# Minibinder variants against an HTH merR-type protein

The target is an HTH merR-type domain-containing protein from Actinomycetes.

Target sequence: MDLIPIGEAAAKLGMAPSALRYYDERGLVHPAARRGGKRMYDQEQLRRLAFIKVAHALALPLDTAAAVLDAPGSQWREALERQIAALEHAIAQARTAQTFLTHAIQCPTDHPARECPTMLNGLDALLSGTPVTDLMDENH

Starting binder sequence: ADDDPPEDDEAMRTFAALLARNGVPNTDRSRDLFVAWLDVNGTNPDPAAIAEAVRRIAEYLARYGQ

Backbone model:
């Protein structure tokens, strides 16, 4: 596989050259070689950069991408399992928020946080230690 | 052409200046978030796009990182 300079690599990936330099500085994706001080990349390094870009397009953090790229043994699987669990929690929280807003819109008052009995009961339950997910079941 | 020129760092310098203006520390976390934004939003974003990205990062860090 031919070596290409950082500018060509960045253009091929649709990434900024400063991002490629950053990933080298962070120890995540080193150039395959240097030529006259210029970073040179091969196909293997381009694939690693492309993976990071895909991970970010999916809203996955850099630490998750790094684990898949370089974690020894089965440690990358554990990192992915943790990220999947985090996404499941985020989805649950988003659905709870959606339900909460749906109820607030349906309340026939101008001040739902002050006057809506359903909302006030849910807020009181939260203050008493009820988990947020239980709060959005509409009955505690 | 020179593929490793200093002007390629203009987005990062703009980011750092805007973080300072907004009182947001320039840490690995701040830089990770900005570079993730760059990966998604293209190779040469204009200064207005960078300013919006910094504002969103500052809001995120204020909510979840402070």

Every structure and binding outcome here comes from computation rather than experiment.

## Ala1→Gly/Asp28→Ile

Following Ala1→Gly/Asp28→Ile, the complex is predicted to be more stable than with the starting binder. Ala1 makes a backbone hydrogen bond to target Lys38, whereas Gly1 has no lasting contact. In binder helix 2, Ile28 keeps the backbone hydrogen bond to target Tyr22 and adds packing against target Arg26, while binder Asp32 settles against that tyrosine. Isoleucine may suit the nonpolar stretch of the arginine side chain, but neither replacement is tested alone. Both carry forward in the reference, the best design so far.

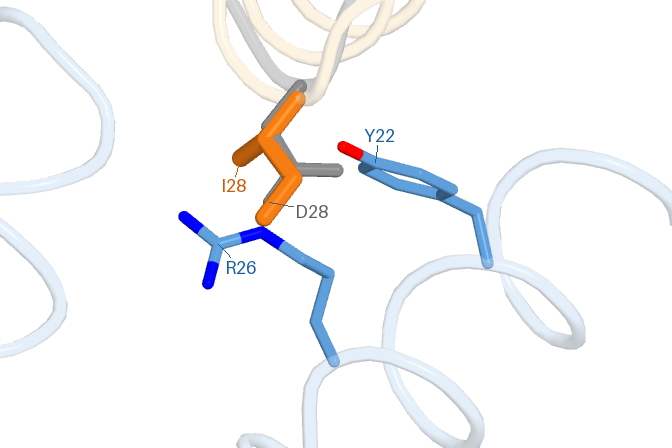
Asp28→Ile beside target Tyr22 and Arg26, with the old side chain gray, the new one orange and target residues blue. Only one of the repeated predictions is pictured each time, with dashes for its possible hydrogen bonds; some don't hold up in repeat predictions, and the text doesn't count them.

## Asp8→Phe

Relative to the reference, Asp8→Phe makes a much poorer predicted binder. Asp8, in a binder loop, only grazes target Arg21, yet the variant has no reliably modelled binding position. So faint a contact hardly explains the loss; a bulky aromatic ring may fit badly in this polar spot. Asp8 stays.

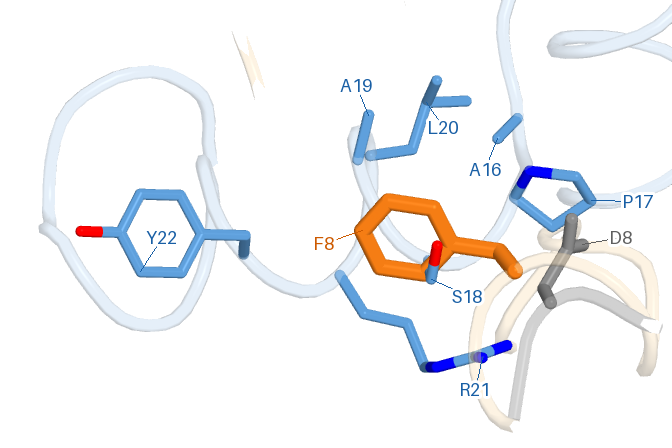
Asp8→Phe laid onto the reference pose, near target Pro17, Ser18 and Arg21.

## Asp8→Asn

The predicted outcome of Asp8→Asn is essentially no change in affinity. Asn8 forms a backbone hydrogen bond to target Arg21. Elsewhere, binder Ile28 loses its hydrogen bond to target Tyr22, binder Asp32 its packing on that tyrosine, and binder Thr43 its contact with target Ala16. Taken with phenylalanine, this suggests that small size and polarity matter more here than charge. The reference is unchanged.

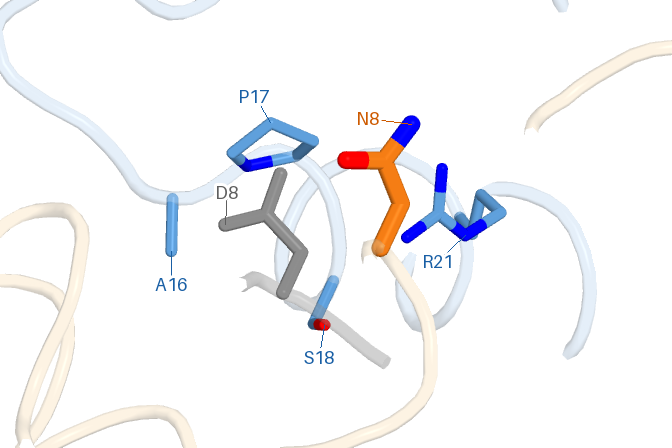
Asp8→Asn near target Ala16, Pro17, Ser18 and Arg21.

## Asp39→Pro

For Asp39→Pro, predicted binding is much lower. Asp39, in binder helix 2, hydrogen-bonds to target Tyr23 and His56 and lies against target Tyr23 and Lys53. With proline, no convincing complex emerges. Its side chain cannot make those bonds and may also distort the helix. Asp39 is kept.

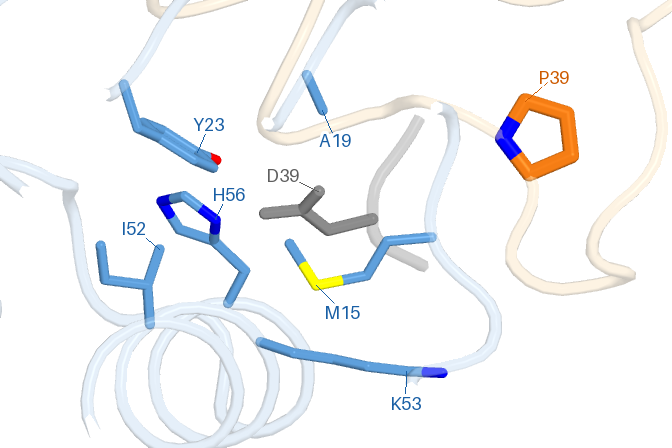
Asp39→Pro laid onto the reference pose, near target Tyr23, Lys53 and His56.

## Ala36→Arg

Ala36→Arg: a worse predicted binder. Ala36, in binder helix 2, rests against target His56. Arginine keeps that contact and reaches target Ala59. Binder Asp9 gains packing against target Arg21, while binder Thr43 loses target Ala16. The added contacts bring no net benefit, perhaps because the longer side chain disturbs a close fit. Ala36 stays.

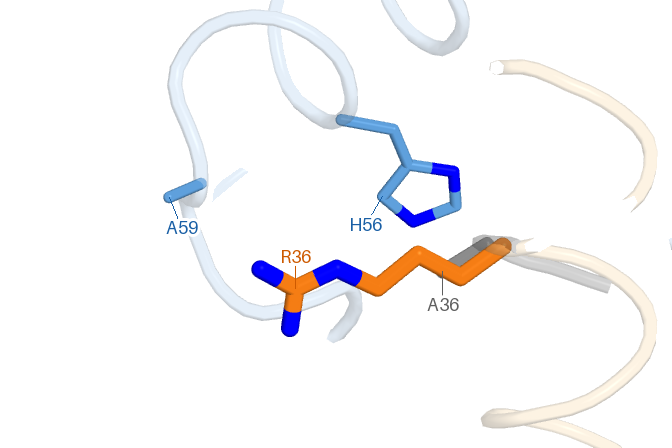
Ala36→Arg beside target His56 and Ala59.

## Pro5→Tyr/Val40→Tyr

Following Pro5→Tyr/Val40→Tyr, the modelled complex is far less stable. In the reference binder, loop residue Pro5 has no persistent target contact, and Val40 in helix 2 meets target His56. The variant cannot be placed with confidence. Tyr40 may crowd the histidine, or losing proline may loosen the loop; the pairing leaves this open. Neither is retained.

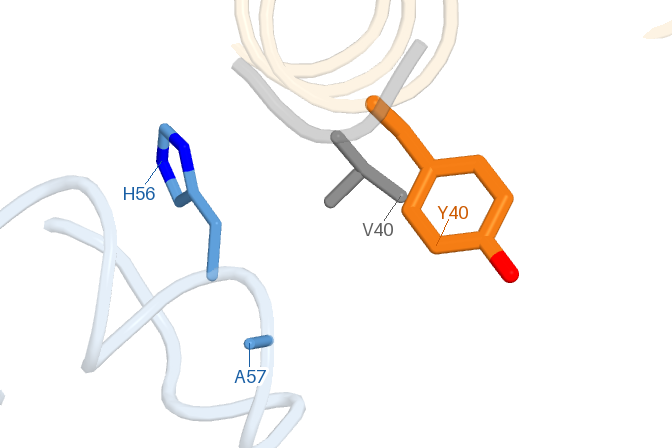
Val40→Tyr beside target His56 and Ala57.

## Val35→Arg

Compared with the reference, Val35→Arg gives a far poorer predicted binder. Val35, in binder helix 2, nestles against target Ala19, Tyr22 and Tyr23, and the arginine variant finds no dependable binding position. This patch of methyl and aromatic groups probably suits a compact hydrophobic residue better than a long, charged one. Val35 remains.

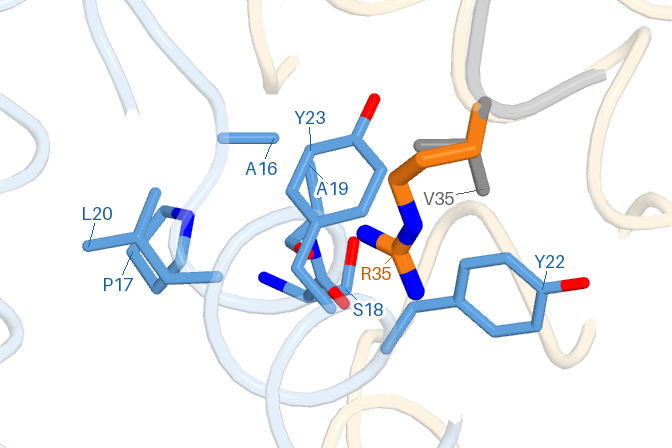
Val35→Arg laid onto the reference pose, near target Ala19, Tyr22 and Tyr23.

## Ala36→Leu

The predicted outcome of Ala36→Leu is a large loss of affinity. Alanine's contact with target His56 gives way to an uncertain binding arrangement. Space here appears tight: flexible arginine may bend away at a cost, whereas branched leucine may have fewer ways to do so. The reference stands.

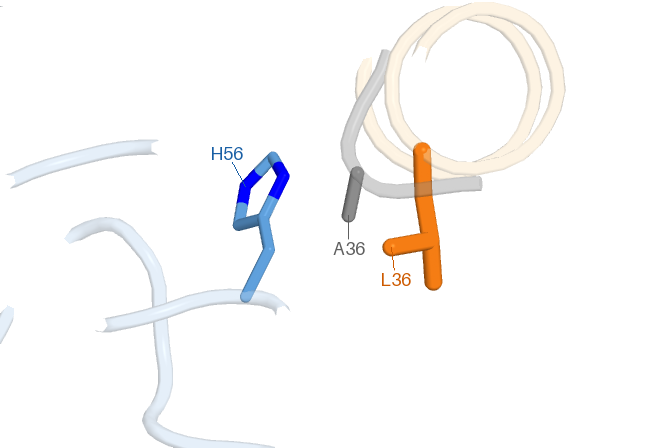
Ala36→Leu beside target His56.

## Arg31→Val/Val40→Leu

For Arg31→Val/Val40→Leu, computed binding is much lower. In binder helix 2, Arg31 lies against target Tyr22 and Val40 against target His56; the variant yields no trustworthy complex. Valine may be too short to reach the tyrosine, or leucine too large beside the histidine, but their effects cannot be separated. Both are dropped.

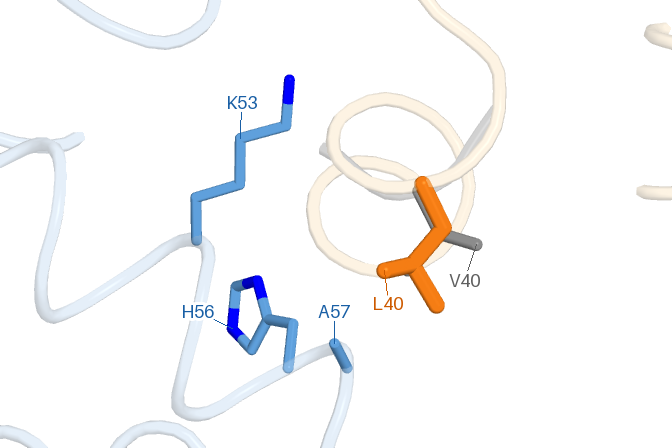
Val40→Leu near target Lys53, His56 and Ala57.

## Val40→Asp

Val40→Asp: a much worse predicted binder. Valine offers target His56 a nonpolar surface, and with aspartate the binder's placement becomes unreliable. The two are similar in size, so the likely costs are a partly buried charge and lost hydrophobic contact. Val40 stays.

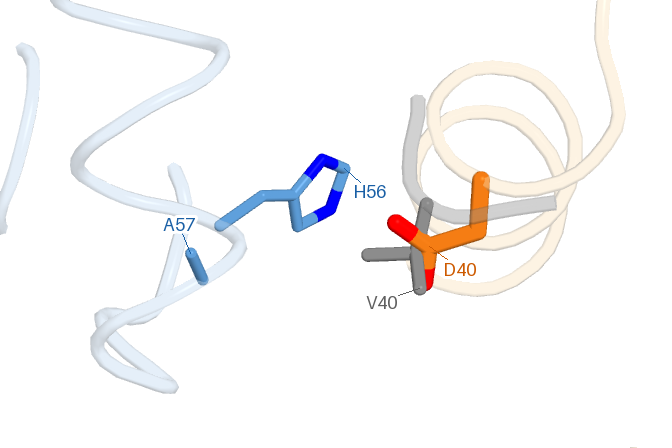
Val40→Asp beside target His56 and Ala57.

## Asp39→Tyr

Following Asp39→Tyr, the complex is predicted to be far less stable. No well-defined interface replaces the one in which Asp39 bonds to target Tyr23 and His56. Tyrosine can hydrogen-bond too, but its uncharged hydroxyl sits much farther from the backbone, probably too far for this site. It is not retained.

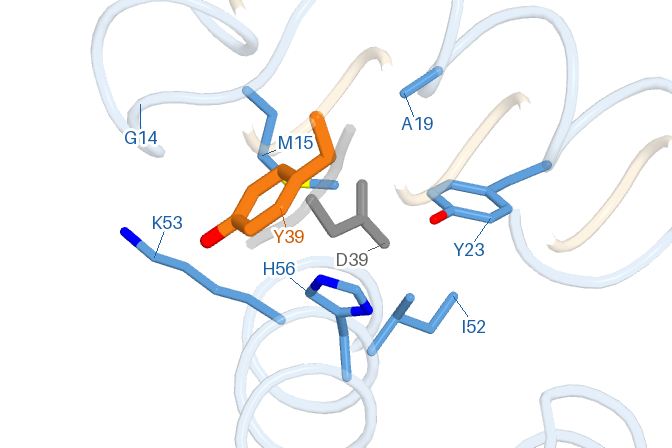
Asp39→Tyr near target Tyr23, Ile52, Lys53 and His56.

## Asp39→Leu

Relative to the reference, Asp39→Leu makes a much poorer predicted binder. Leucine branches like aspartate, but its side chain cannot hydrogen-bond to target Tyr23 or His56, and the bound position is again unresolved. Together, proline, tyrosine and leucine point to a need for a short hydrogen-bond acceptor. Asp39 remains.

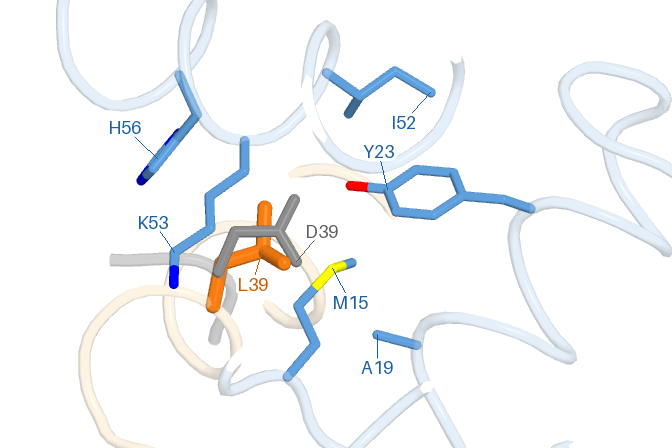
Asp39→Leu near target Tyr23, Lys53 and His56.

## Asp32→Glu/Ala36→Val

The predicted outcome of Asp32→Glu/Ala36→Val is a large loss of affinity. Asp32, in binder helix 2, hydrogen-bonds to target Tyr22, touches target Leu62 and forms a salt bridge with target Arg26, despite the nearby like charge of target Asp63. The variant has no credible docked arrangement. Glutamate may overreach this network, and valine may crowd target His56. Crowding would fit the other Ala36 variants, though neither replacement is isolated. Both are set aside.

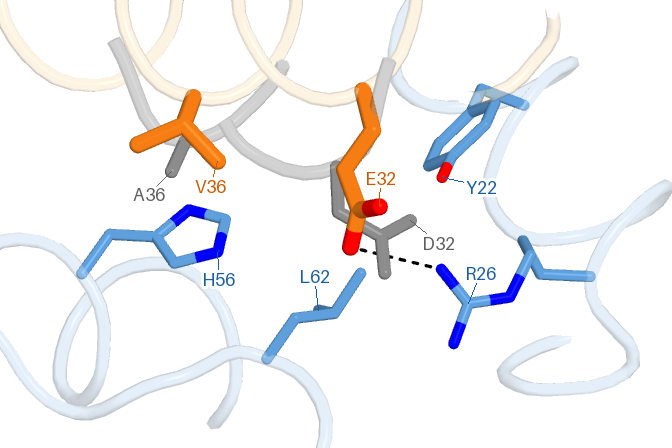
Asp32→Glu/Ala36→Val with target Tyr22, Arg26, His56 and Leu62.

## Thr43→Pro

For Thr43→Pro, predicted binding is higher. Thr43, in the binder loop after helix 2, contacts target Gly14, Met15 and Ala16; proline keeps only the latter two. The contacts do not explain the gain, but proline's ring may hold the loop in a suitable shape. This variant becomes the reference.

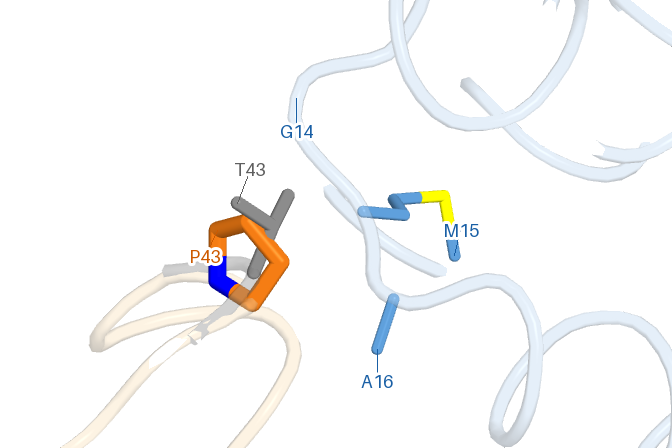
Thr43→Pro beside target Gly14, Met15 and Ala16.

## Ala11→Ile

Ala11→Ile: a much better predicted binder. Ala11, in binder helix 1, has no consistent target contact. Isoleucine just brushes target Ala16 and Ser18, and binder Pro43 now meets target Gly14. These changes are small for so large a gain; the larger hydrophobic side chain may fill a gap or steady the binder's helices. Ile11 joins the reference.

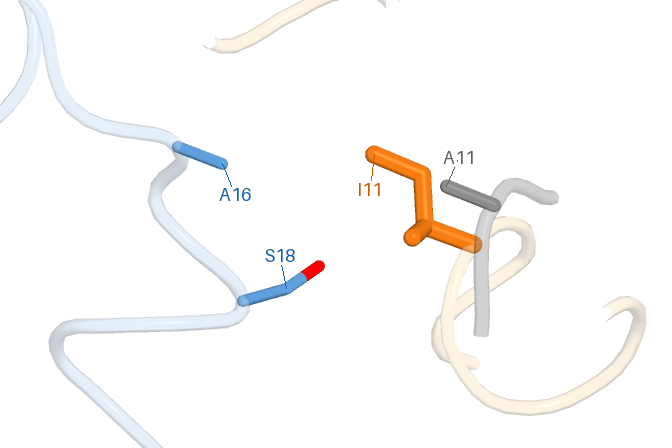
Ala11→Ile near target Ala16 and Ser18.

## Arg31→Trp

Following Arg31→Trp, the modelled complex is far less stable. Tryptophan, like arginine, lies against target Tyr22, but binder Asp32 loses its packing there, as does binder Asp9 on target Ser18. New backbone-mediated hydrogen bonds, from binder Asp3 to target Arg39 and binder Asp8 to target Ser18, do not compensate. The rigid ring may push its neighbours out of their preferred fit. Arg31 stays.

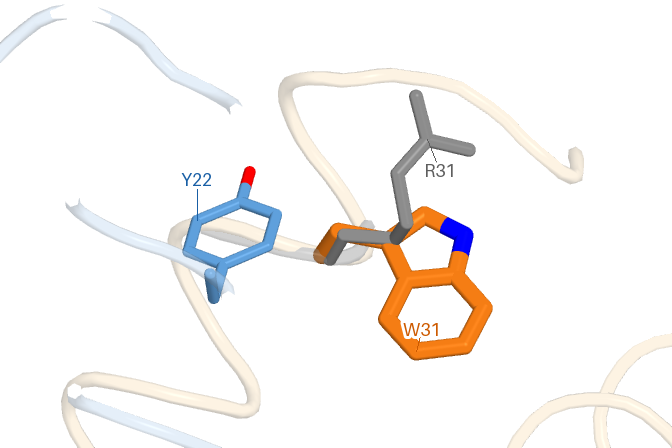
Arg31→Trp beside target Tyr22.

## Ala1→Gly/Ala11→Ile/Asp28→Ile/Thr43→Pro

The best design overall carries these four replacements. Its interface is confidently modelled, and it is predicted to bind far better than the starting design.

Final sequence: GDDDPPEDDEIMRTFAALLARNGVPNTIRSRDLFVAWLDVNGPNPDPAAIAEAVRRIAEYLARYGQ

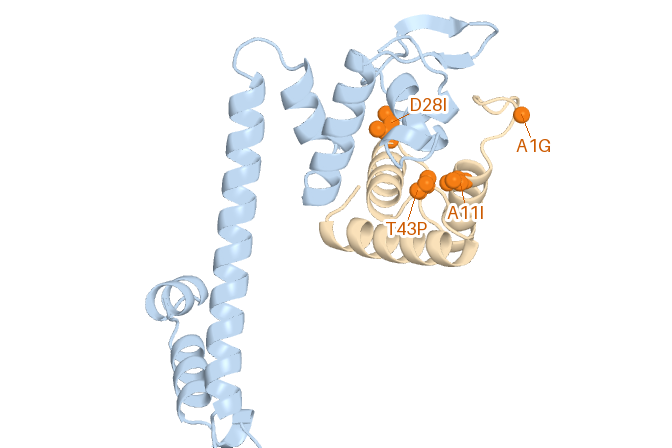
The whole final complex, with the target pale blue, the binder pale orange and side chains that differ from the start as orange spheres.

## What this target wants from a binder

The predictions favor an interface built on binder helix 2. Its short acidic side chains supply polar links: Asp32 to target Tyr22 and Arg26, and Asp39 to target Tyr23 and His56. Compact nonpolar residues provide the fit, with binder Val35 against target Ala19 and both tyrosines, and binder Ala36 and Val40 against target His56. Flexible Arg31 on the binder is preferred to tryptophan beside target Tyr22.

Around this core, the predictions favor a binder with hydrophobic Ile11, rigid Pro43 and a small polar residue at position 8; Ile28 is supported only together with Gly1. Binder Asp4 and Asp9 form salt bridges with target Arg21, and Asp4 another with target Arg39, though no variant tests them.

The predictions argue against bulk at binder position 36, arginine at 35, aspartate at 40, large aromatic rings at 8 or 31, and giving up the hydrogen bonds of Asp39.